# Nanobody replacements against a phosphatase domain

The target was a phosphotyrosine protein phosphatase I domain-containing protein from Candidatus Uhrbacteria bacterium.

Target sequence: MGMKILTMCAFGKNRSRYLAEYLEKKGYDTDFAGVCQDHDEVQEKIDVADVIIAVHPDIKEQLQLWYDVKQKMIIGLNVEDRPEVVLPEGKTLDGEAWGDFQEKEVYPKLIKDIEERLK

Starting nanobody, numbered sequentially: QVQLVESGGGLVQPGGSLRLSCVDSRSILSDAEVNWYRQAPGKERELVAALNINGGTAYADSVKGRFTISRDNAKNTVYLQMRDLKPEDTAVYYCNLWVEGRSDYYPWGQGTQVTVSS

A model of the two together, with the target as the first chain:
Amino acid sequence: MGMKILTMCAFGKNRSRYLAEYLEKKGYDTDFAGVCQDHDEVQEKIDVADVIIAVHPDIKEQLQLWYDVKQKMIIGLNVEDRPEVVLPEGKTLDGEAWGDFQEKEVYPKLIKDIEERLK
Amino acid sequence: QVQLVESGGGLVQPGGSLRLSCVDSRSILSDAEVNWYRQAPGKERELVAALNINGGTAYADSVKGRFTISRDNAKNTVYLQMRDLKPEDTAVYYCNLWVEGRSDYYPWGQGTQVTVSS
């Protein structure tokens, strides 16, 4: 496996990190980043990647706006991490509850979506 | 509930200028990436300009050189200065914030209409 995978979310701390760690355990060569992180650092990660996985359509759009993605393959998933979008009645969360929401609702959906793409 | 309120739209002739404003009542603007989107009738909403927390900016090719995004953190306001407006810029314009680690993402507001007609 010589292919380098870069996973991307908004800030590089939750969705993209979790997915990269998951794929690394499956034997892929991975890194992760956020579209809102330092431009030069993110551009360098893009430049060395063979495939970019954007966790949400909004991330894919931002990626193409901010960065030179050249002709890299971009896989788009559709995983929302905002509690007020996902939860009934637009609930907002913070602190530990927000973290629990990531673990219980967001990360399983990331895994489901990427596994369907690997089929 | 906190809202982003867009204003400054209107009817303008081709070649004209408008400055859109977006006001953030919760004063979280300085910690956010600010995005301007637009949606023309029958089209998908598209990202046209973004401003990150470090002051960097990015623009869609269709508006680059004509639109300028900026913010005034003291006034909790983001601006989209639009110059050399064209009929294809006709749309409802929306602002939106992305904030790290917060669940207080704003719902889409009503937007502000920009109409460019000869």
């Amino acid at each position: 496996m010589g292919m380098k995978i870069l996973t991307m979310c908004a800030f590089g701390k939750n969705r993209s990190r979790y997915l990269a760690e998951y794929l690394e355990k499956k034997g892929y060569d991975t890194d992760f980043a956020g579209v809102c992180q330092d431009h030069d650092e993110v551009q360098e990660k893009i430049d060395v990647a063979d495939v970019i996985i954007a966790v949400h359509p909004d991330i894919k759009e931002q990626l193409q706006l901010w960065y030179d993605v050249k002709q890299k393959m971009i896989i788009g998933l559709n995983v929302e991490d905002r509690p007020e979008v996902v939860l009934p009645e637009g609930k907002t969360l913070d602190g530990e509850a927000w973290g629990d929401f990531q673990e219980k609702e967001v990360y399983p959906k990331l895994i489901k979506d990427i596994e369907e793409r690997l089929k | 509930q906190v809202q982003l309120v867009e204003s400054g739209g209107g009817l303008v002739q081709p070649g004209g200028s408008l400055r859109l404003s977006c006001v953030d009542s919760r004063s979280i603007l300085s910690d956010a990436e600010v995005n301007w989107y637009r949606q023309a009738p029958g089209k998908e909403r598209e990202l046209v300009a973004a401003l990150n927390i470090n002051g960097g900016t990015a623009y869609a090719d269709s508006v680059k050189g004509r639109f300028t995004i900026s913010r005034d953190n003291a006034k909790n306001t983001v601006y989209l200065q639009m110059r050399d407006l064209k009929p294809e810029d006709t749309a409802v314009y929306y602002c939106n914030l992305w904030v790290e680690g917060r669940s207080d993402y704003y719902p889409w507001g009503q937007g502000t209409q920009v109409t460019v007609s000869s």

All structures and outcomes here were computed, and no binding was measured.

## The binder's core and the target's Gln62

In trial 1, arginine in place of the binder's Asn35 and serine in place of Asn52 made the design rank far worse. In CDR1, Asn35 had hydrogen-bonded to the target's Gln62, while Asn52 in CDR2 lay against Trp66 on the same helix. The variant could not be placed reliably, perhaps because arginine was too long for that close polar contact.

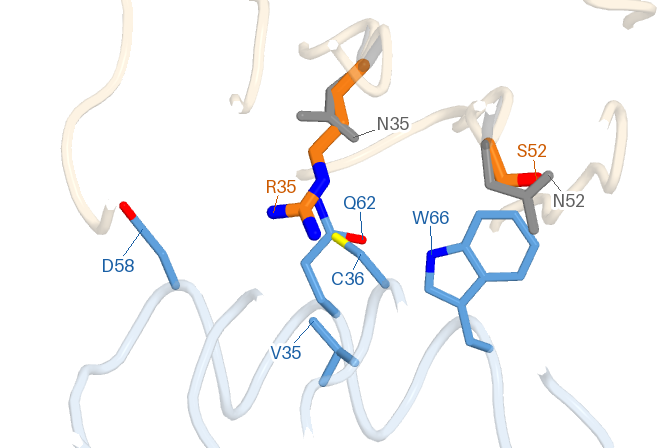
Arg35 and Ser52 overlaid on the template's pose near target Gln62 and Trp66, with old side chains gray, new ones orange and target residues blue. These views use one predicted model apiece and draw its polar contacts as dashes; the discussion ignores those that don't recur across predictions.

Trial 2 put isoleucine in place of the binder's Ala58 and phenylalanine in place of its Trp98, and was predicted to be very damaging. Ala58 in CDR2 had touched the target's Leu65 and Trp66. The CDR3 tryptophan had spanned target Ala10, Cys36, Asp58, Ile59 and Gln62, a reach that a smaller ring may lack. No dependable pose emerged to separate the effects.

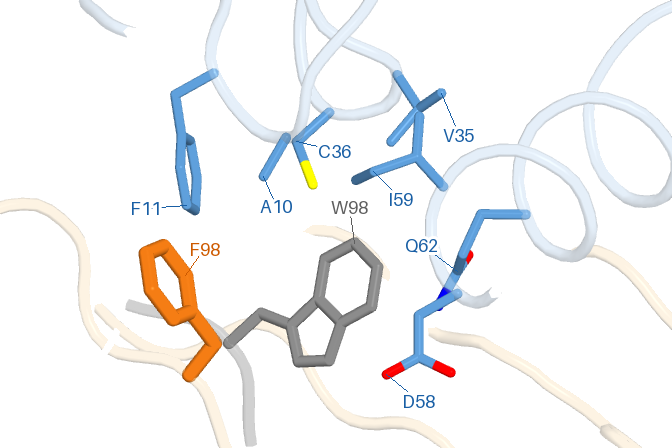
Binder Phe98 overlaid on the template's pose near target Ala10, Cys36 and Ile59.

With asparagine in place of the binder's Trp98 and leucine in place of Val99, trial 3 ranked far lower. Val99 had only grazed the target's Phe11, so losing the broad tryptophan surface seemed the likelier cause, although the complex was too uncertain to show it.

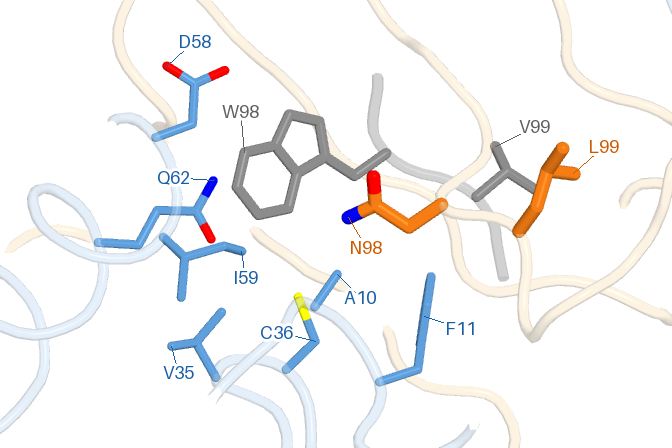
Binder Asn98 and Leu99 near target Phe11, Cys36 and Gln62.

Trial 4, with isoleucine in place of Leu51 and arginine in place of Ile53 in CDR2, ranked better and became the template. Binder position 51 still only brushed the target's Trp66. Arg53 just reached target Cys36, whereas isoleucine had made no lasting contact. Such faint changes did not explain the gain.

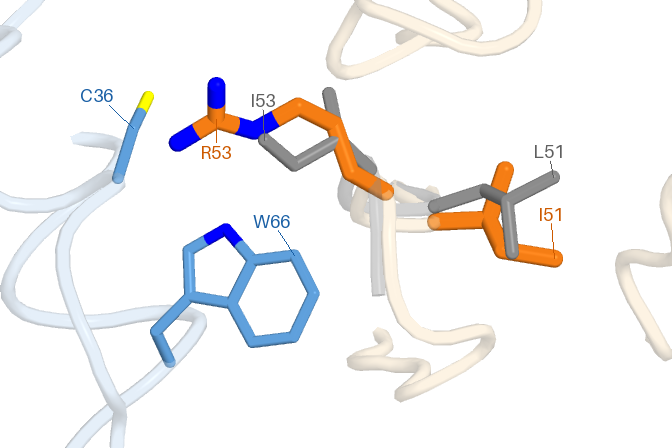
Binder Ile51 and Arg53 near target Cys36 and Trp66.

## CDR3 and the target's Phe11 and Lys13

The replacements in trial 5, leucine in place of Glu100 and arginine in place of Tyr105, made the modelled interaction much weaker. The binder's Glu100 had rested on the target's Phe11 and formed a salt bridge with Lys13, while Tyr105 lay against target Glu84. Leucine could not supply that charge pairing, and the binder's position became uncertain.

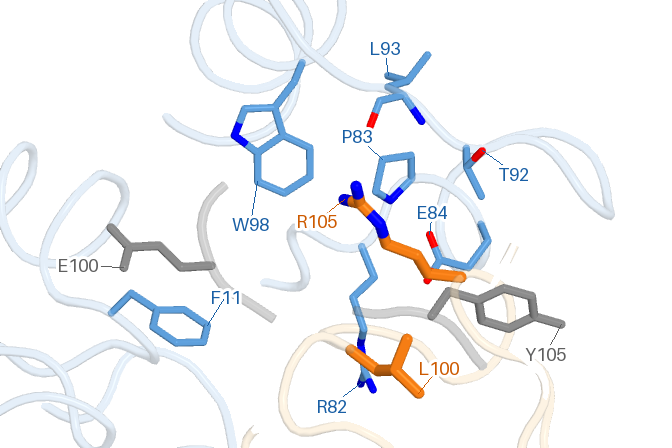
Binder Leu100 and Arg105 overlaid on the template's pose near target Phe11 and Glu84.

Trial 6 combined methionine in place of Arg102 with arginine in place of Tyr105, and was predicted to be tolerated. Neither new binder residue held a contact, so a light touch on target Leu93 and the packing on Glu84 appeared dispensable. This pointed to Leu100 as the main problem in trial 5. The template was retained.

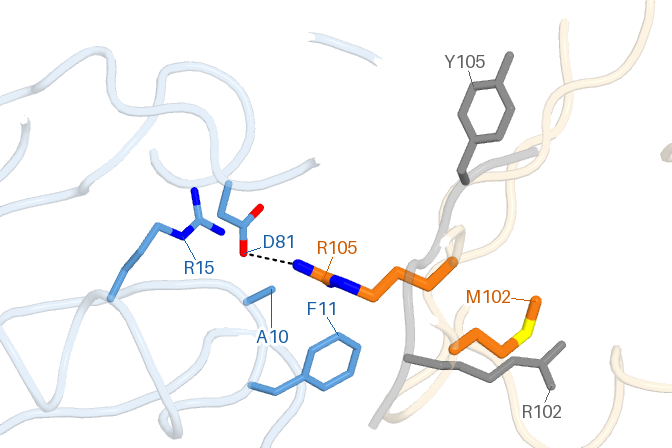
Binder Met102 and Arg105, with the old binder overlaid on the new pose, and target Phe11 and Arg15.

## CDR1, CDR2 and the target's Cys36 and Trp66

Isoleucine in place of Asn52 and glycine in place of Ala58 ranked far worse in trial 7. Both original binder residues had met the target's Trp66, and Ala58 also met Leu65. Isoleucine added a bulky branch while glycine removed a methyl group. Either could have spoiled the fit, and no trustworthy pose was found.

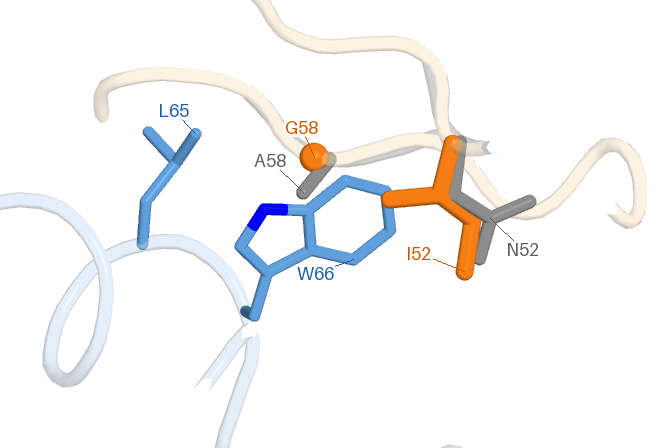
Binder Ile52 and Gly58 overlaid on the template's pose near target Leu65 and Trp66.

In trial 8, valine in place of Glu33 and tryptophan in place of Val99 were predicted to be advantageous, and both entered the template. The binder's Val33 kept the packing on target Cys36, a suitable partner for a nonpolar group, but gave up glutamate's hydrogen bonds to Gln62 and Trp66. Trp99, like valine, only skimmed target Phe11.

Elsewhere, the binder's framework Tyr37 gained a hydrogen bond to target Gln62, the Gly101 backbone bonded to Lys13, and Asp104 settled against Phe11. Packing on target Pro83 and Glu84 by Ser103 and Tyr105 was lost. The benefit may have come from this wider rearrangement.

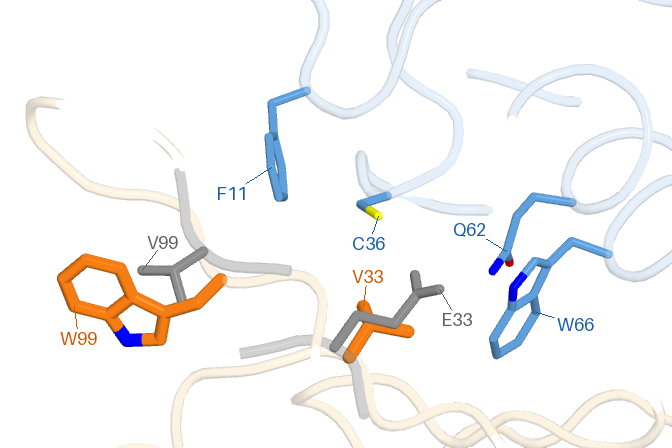
Binder Val33 and Trp99 near target Phe11, Cys36 and Gln62.

Trial 9 tested tyrosine in place of Trp99 and proline in place of Glu100, and ranked far lower. Binder position 99 had little contact to lose, but proline removed the charge paired with the target's Lys13 and constrained the backbone beside Phe11. As in trial 5, losing Glu100 coincided with an unresolved binding position.

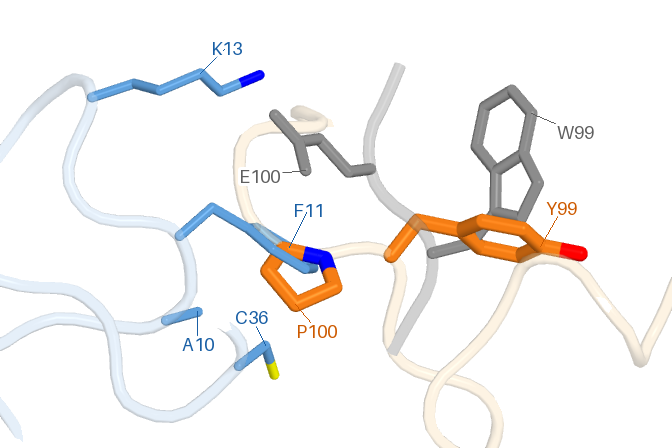
Binder Tyr99 and Pro100 overlaid on the template's pose near target Phe11 and Lys13.

The modelled interaction became much weaker in trial 10, with histidine in place of Asn35 and leucine in place of Asn52. These binder asparagines had hydrogen-bonded to target Gln62 and leaned on Trp66, respectively. Histidine can hydrogen-bond too, but its ring may not have fitted. Without a credible pose, the cause stayed open.

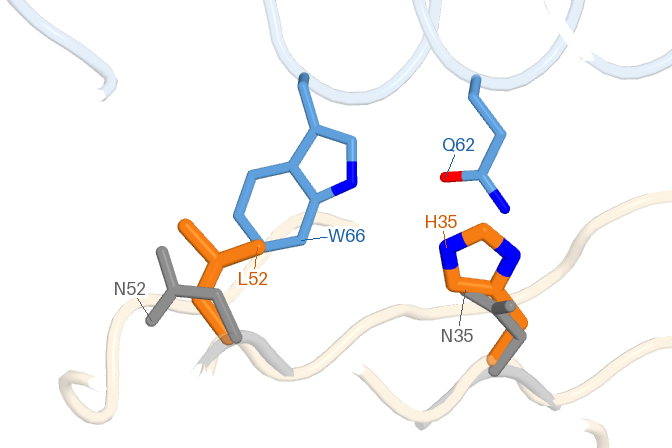
Binder His35 and Leu52 overlaid on the template's pose near target Gln62 and Trp66.

## The CDR3 tip and the CDR2 flank

Trial 11 introduced aspartate in place of Arg102 and proline in place of Ser103, ranked higher, and became the template. The binder's arginine had only brushed target Asp94, Gly95 and Trp98, whereas Asp102 lay against Gly95 and hydrogen-bonded to its backbone. Pro103 gave up serine's bond to the target's Leu93 backbone but extended its packing from target Trp98 to Pro83 and Asp94. Binder Tyr106 left Pro83. A short hydrogen-bond acceptor beside a rigid ring plausibly suited this target loop.

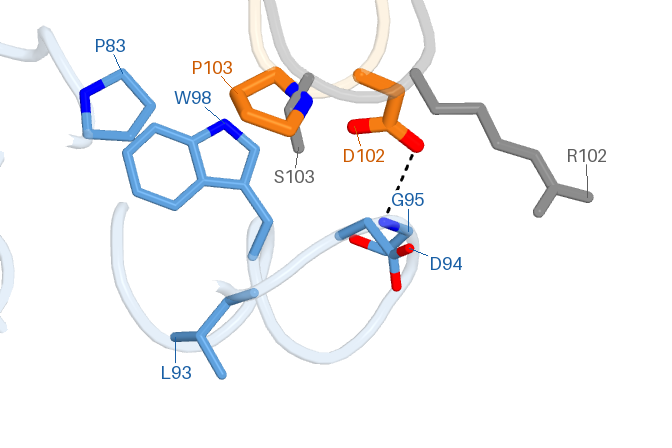
Binder Asp102 and Pro103 near target Pro83, Asp94, Gly95 and Trp98.

Leucine in place of Ile28 and serine in place of Asn52 left the ranking about level in trial 12, and neither was kept. Binder position 28 stayed clear of the target, Ser52 still met target Trp66, and binder Arg45 gained a salt bridge with target Asp58. Serine's acceptance here suggested that Arg35 had caused the loss in trial 1, albeit on a different template.

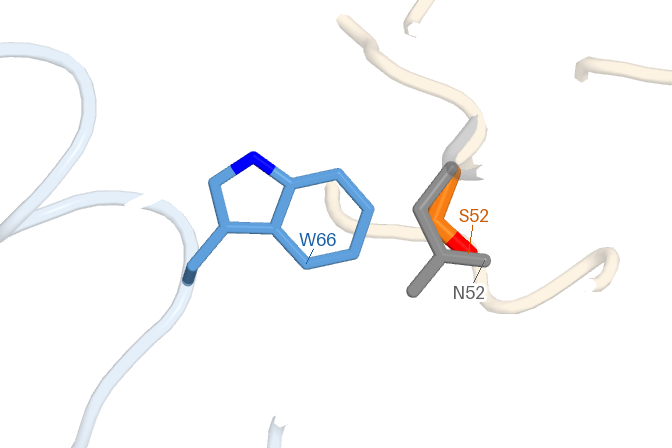
Binder Ser52 beside target Trp66.

In trial 13, serine in place of Gly56 and asparagine in place of Pro103 ranked worse. Binder position 56 remained marginal to target Trp66. Asn103 restored the bond to the target's Leu93 backbone and still touched its Trp98, but lost Pro83 and Asp94. The bonds from binder Tyr37 to Gln62 and Asp102 to Gly95 also disappeared. Proline's shape seemed worth more than the recovered bond.

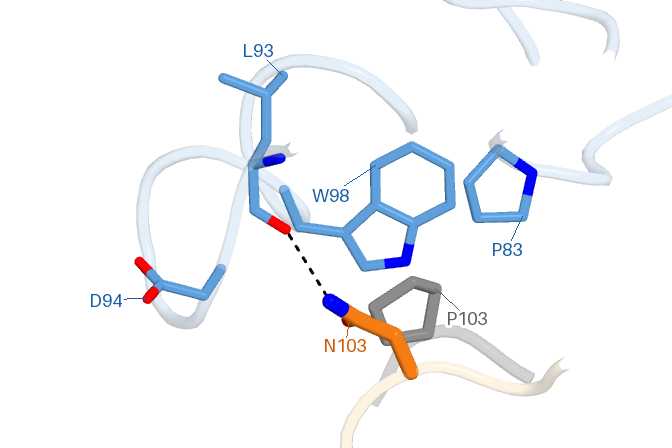
Binder Asn103 near target Pro83, Leu93, Asp94 and Trp98.

For trial 14, arginine in place of Ala50 and threonine in place of Ala58 were predicted to be strongly damaging. The binder's Arg50 kept the contact with target Trp66 and added hydrogen bonds to Gln62 and the Val35 backbone, while binder Trp98 gained Phe11. Thr58 kept target Trp66 but lost Leu65. The added bonds may not have repaid the cost of burying a large charged group.

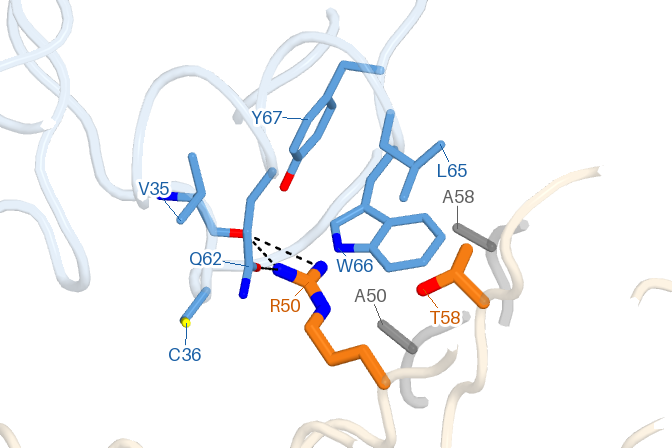
Binder Arg50 and Thr58 near target Val35, Gln62, Leu65 and Trp66.

Trial 15, with valine in place of the binder's Asn35 and asparagine in place of its Tyr59, ranked far worse and yielded no settled complex. Tyr59 had scarcely reached the target's Leu65, so valine's inability to hydrogen-bond to Gln62 was the more plausible cause.

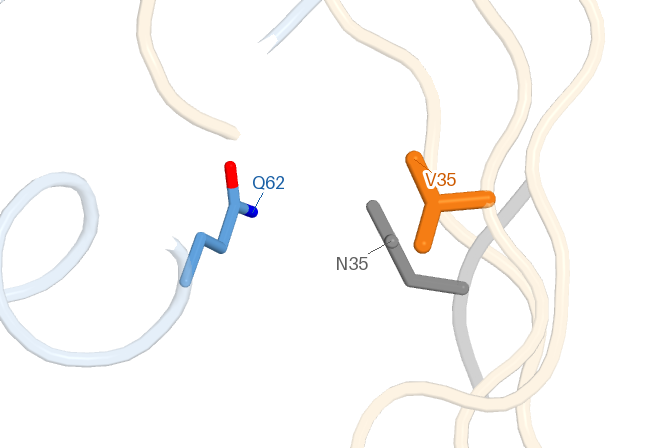
Binder Val35 beside target Gln62.

Lysine in place of Tyr59 and proline in place of Asp104 were predicted to be tolerated in trial 16, but were not carried forward. Binder position 59 still just grazed target Leu65. Pro104 kept target Phe11 and added target Trp98, but lost aspartate's salt bridge with Lys13, against which binder Glu100 now packed. Binder Gly101 and Asp102 lost their hydrogen bonds, and Tyr106 left target Ala10. New packing may have offset these losses.

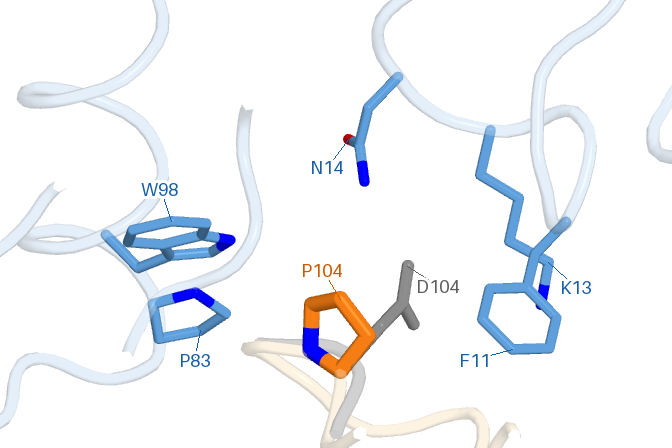
Binder Pro104 near target Phe11, Lys13 and Trp98.

With tyrosine in place of Arg53 and alanine in place of Asp102, the modelled interaction weakened sharply in trial 17. In this template, the binder's Arg53 hydrogen-bonded to the target's Cys36 backbone and Asp102 to the Gly95 backbone. Tyrosine hardly reached Cys36, and alanine lost contact. Binder Glu100 gained packing on Lys13, but Tyr37 and Gly101 lost their hydrogen bonds and Pro103 left target Asp94, suggesting a general loosening.

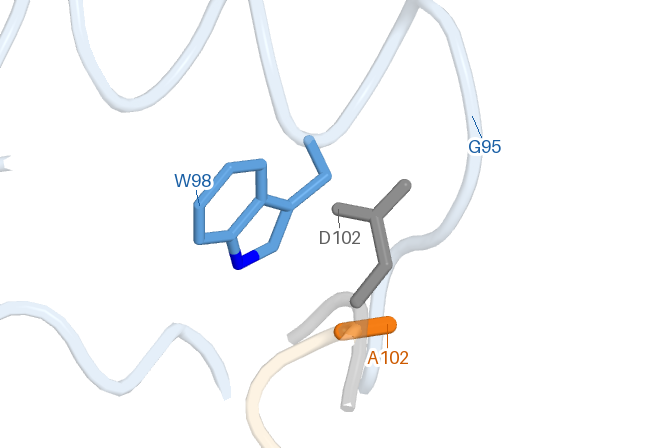
Binder Ala102 near target Gly95 and Trp98.

Trial 18 placed asparagine in place of Gly56 and valine in place of Ala58, and ranked lower. The binder's Asn56 still only brushed target Trp66, and Val58 retained Leu65 and Trp66, but binder Trp98 lost target Val35. Extra bulk may have shifted the binder, though the contacts offered little explanation.

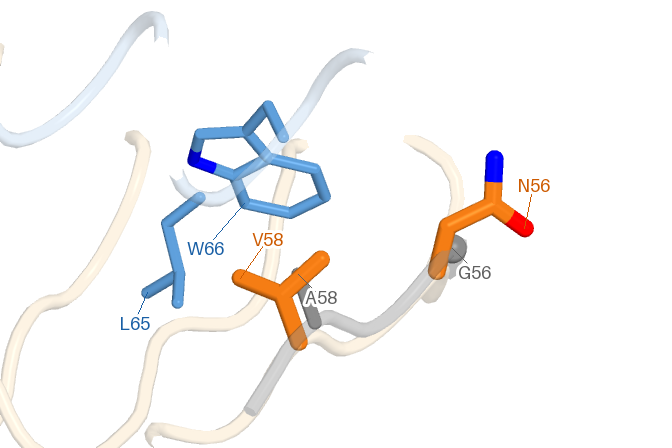
Binder Asn56 and Val58 near target Leu65 and Trp66.

## The whole interface

The best design was the template from trial 11, carrying Val33, Ile51, Arg53, Trp99, Asp102 and Pro103. It ranked far higher than the start, with a confidently predicted interface.

Final sequence: QVQLVESGGGLVQPGGSLRLSCVDSRSILSDAVVNWYRQAPGKERELVAAINRNGGTAYADSVKGRFTISRDNAKNTVYLQMRDLKPEDTAVYYCNLWWEGDPDYYPWGQGTQVTVSS

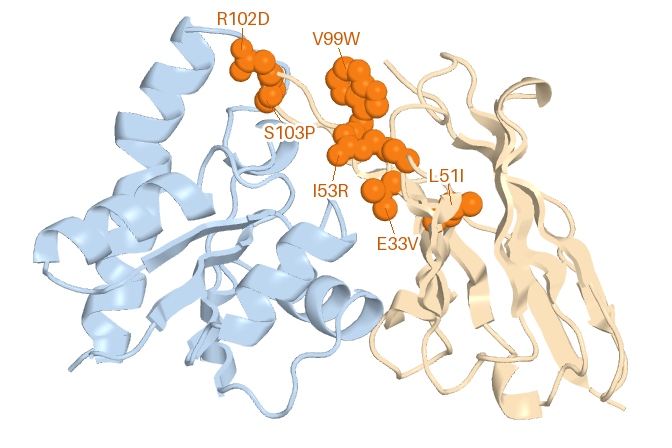
The final complex, with the target pale blue, the binder pale orange and side chains that differ from the start as orange spheres.

Replacements came in pairs, so preferences at single positions remained inferences. The predictions favored tryptophan at binder position 98, with Asn35 and Tyr37 hydrogen-bonding to the target's Gln62 and framework Leu47 lying along the same helix. Against target Leu65 and Trp66, they favored small binder residues: alanine at 50 and 58, and asparagine or serine at 52. Near target Cys36, they favored nonpolar Val33 and the long hydrogen-bond donor Arg53.

In CDR3, the preferred residues were acidic Glu100 beside target Lys13, Asp102 at the Gly95 backbone, and compact Pro103 against target Pro83 and Trp98. The binder's Asp104 and Tyr105 appeared more replaceable. The changes to avoid, according to the predictions, were shrinking binder Trp98, replacing Asn35, removing the charge of Glu100, and crowding the target's Trp66.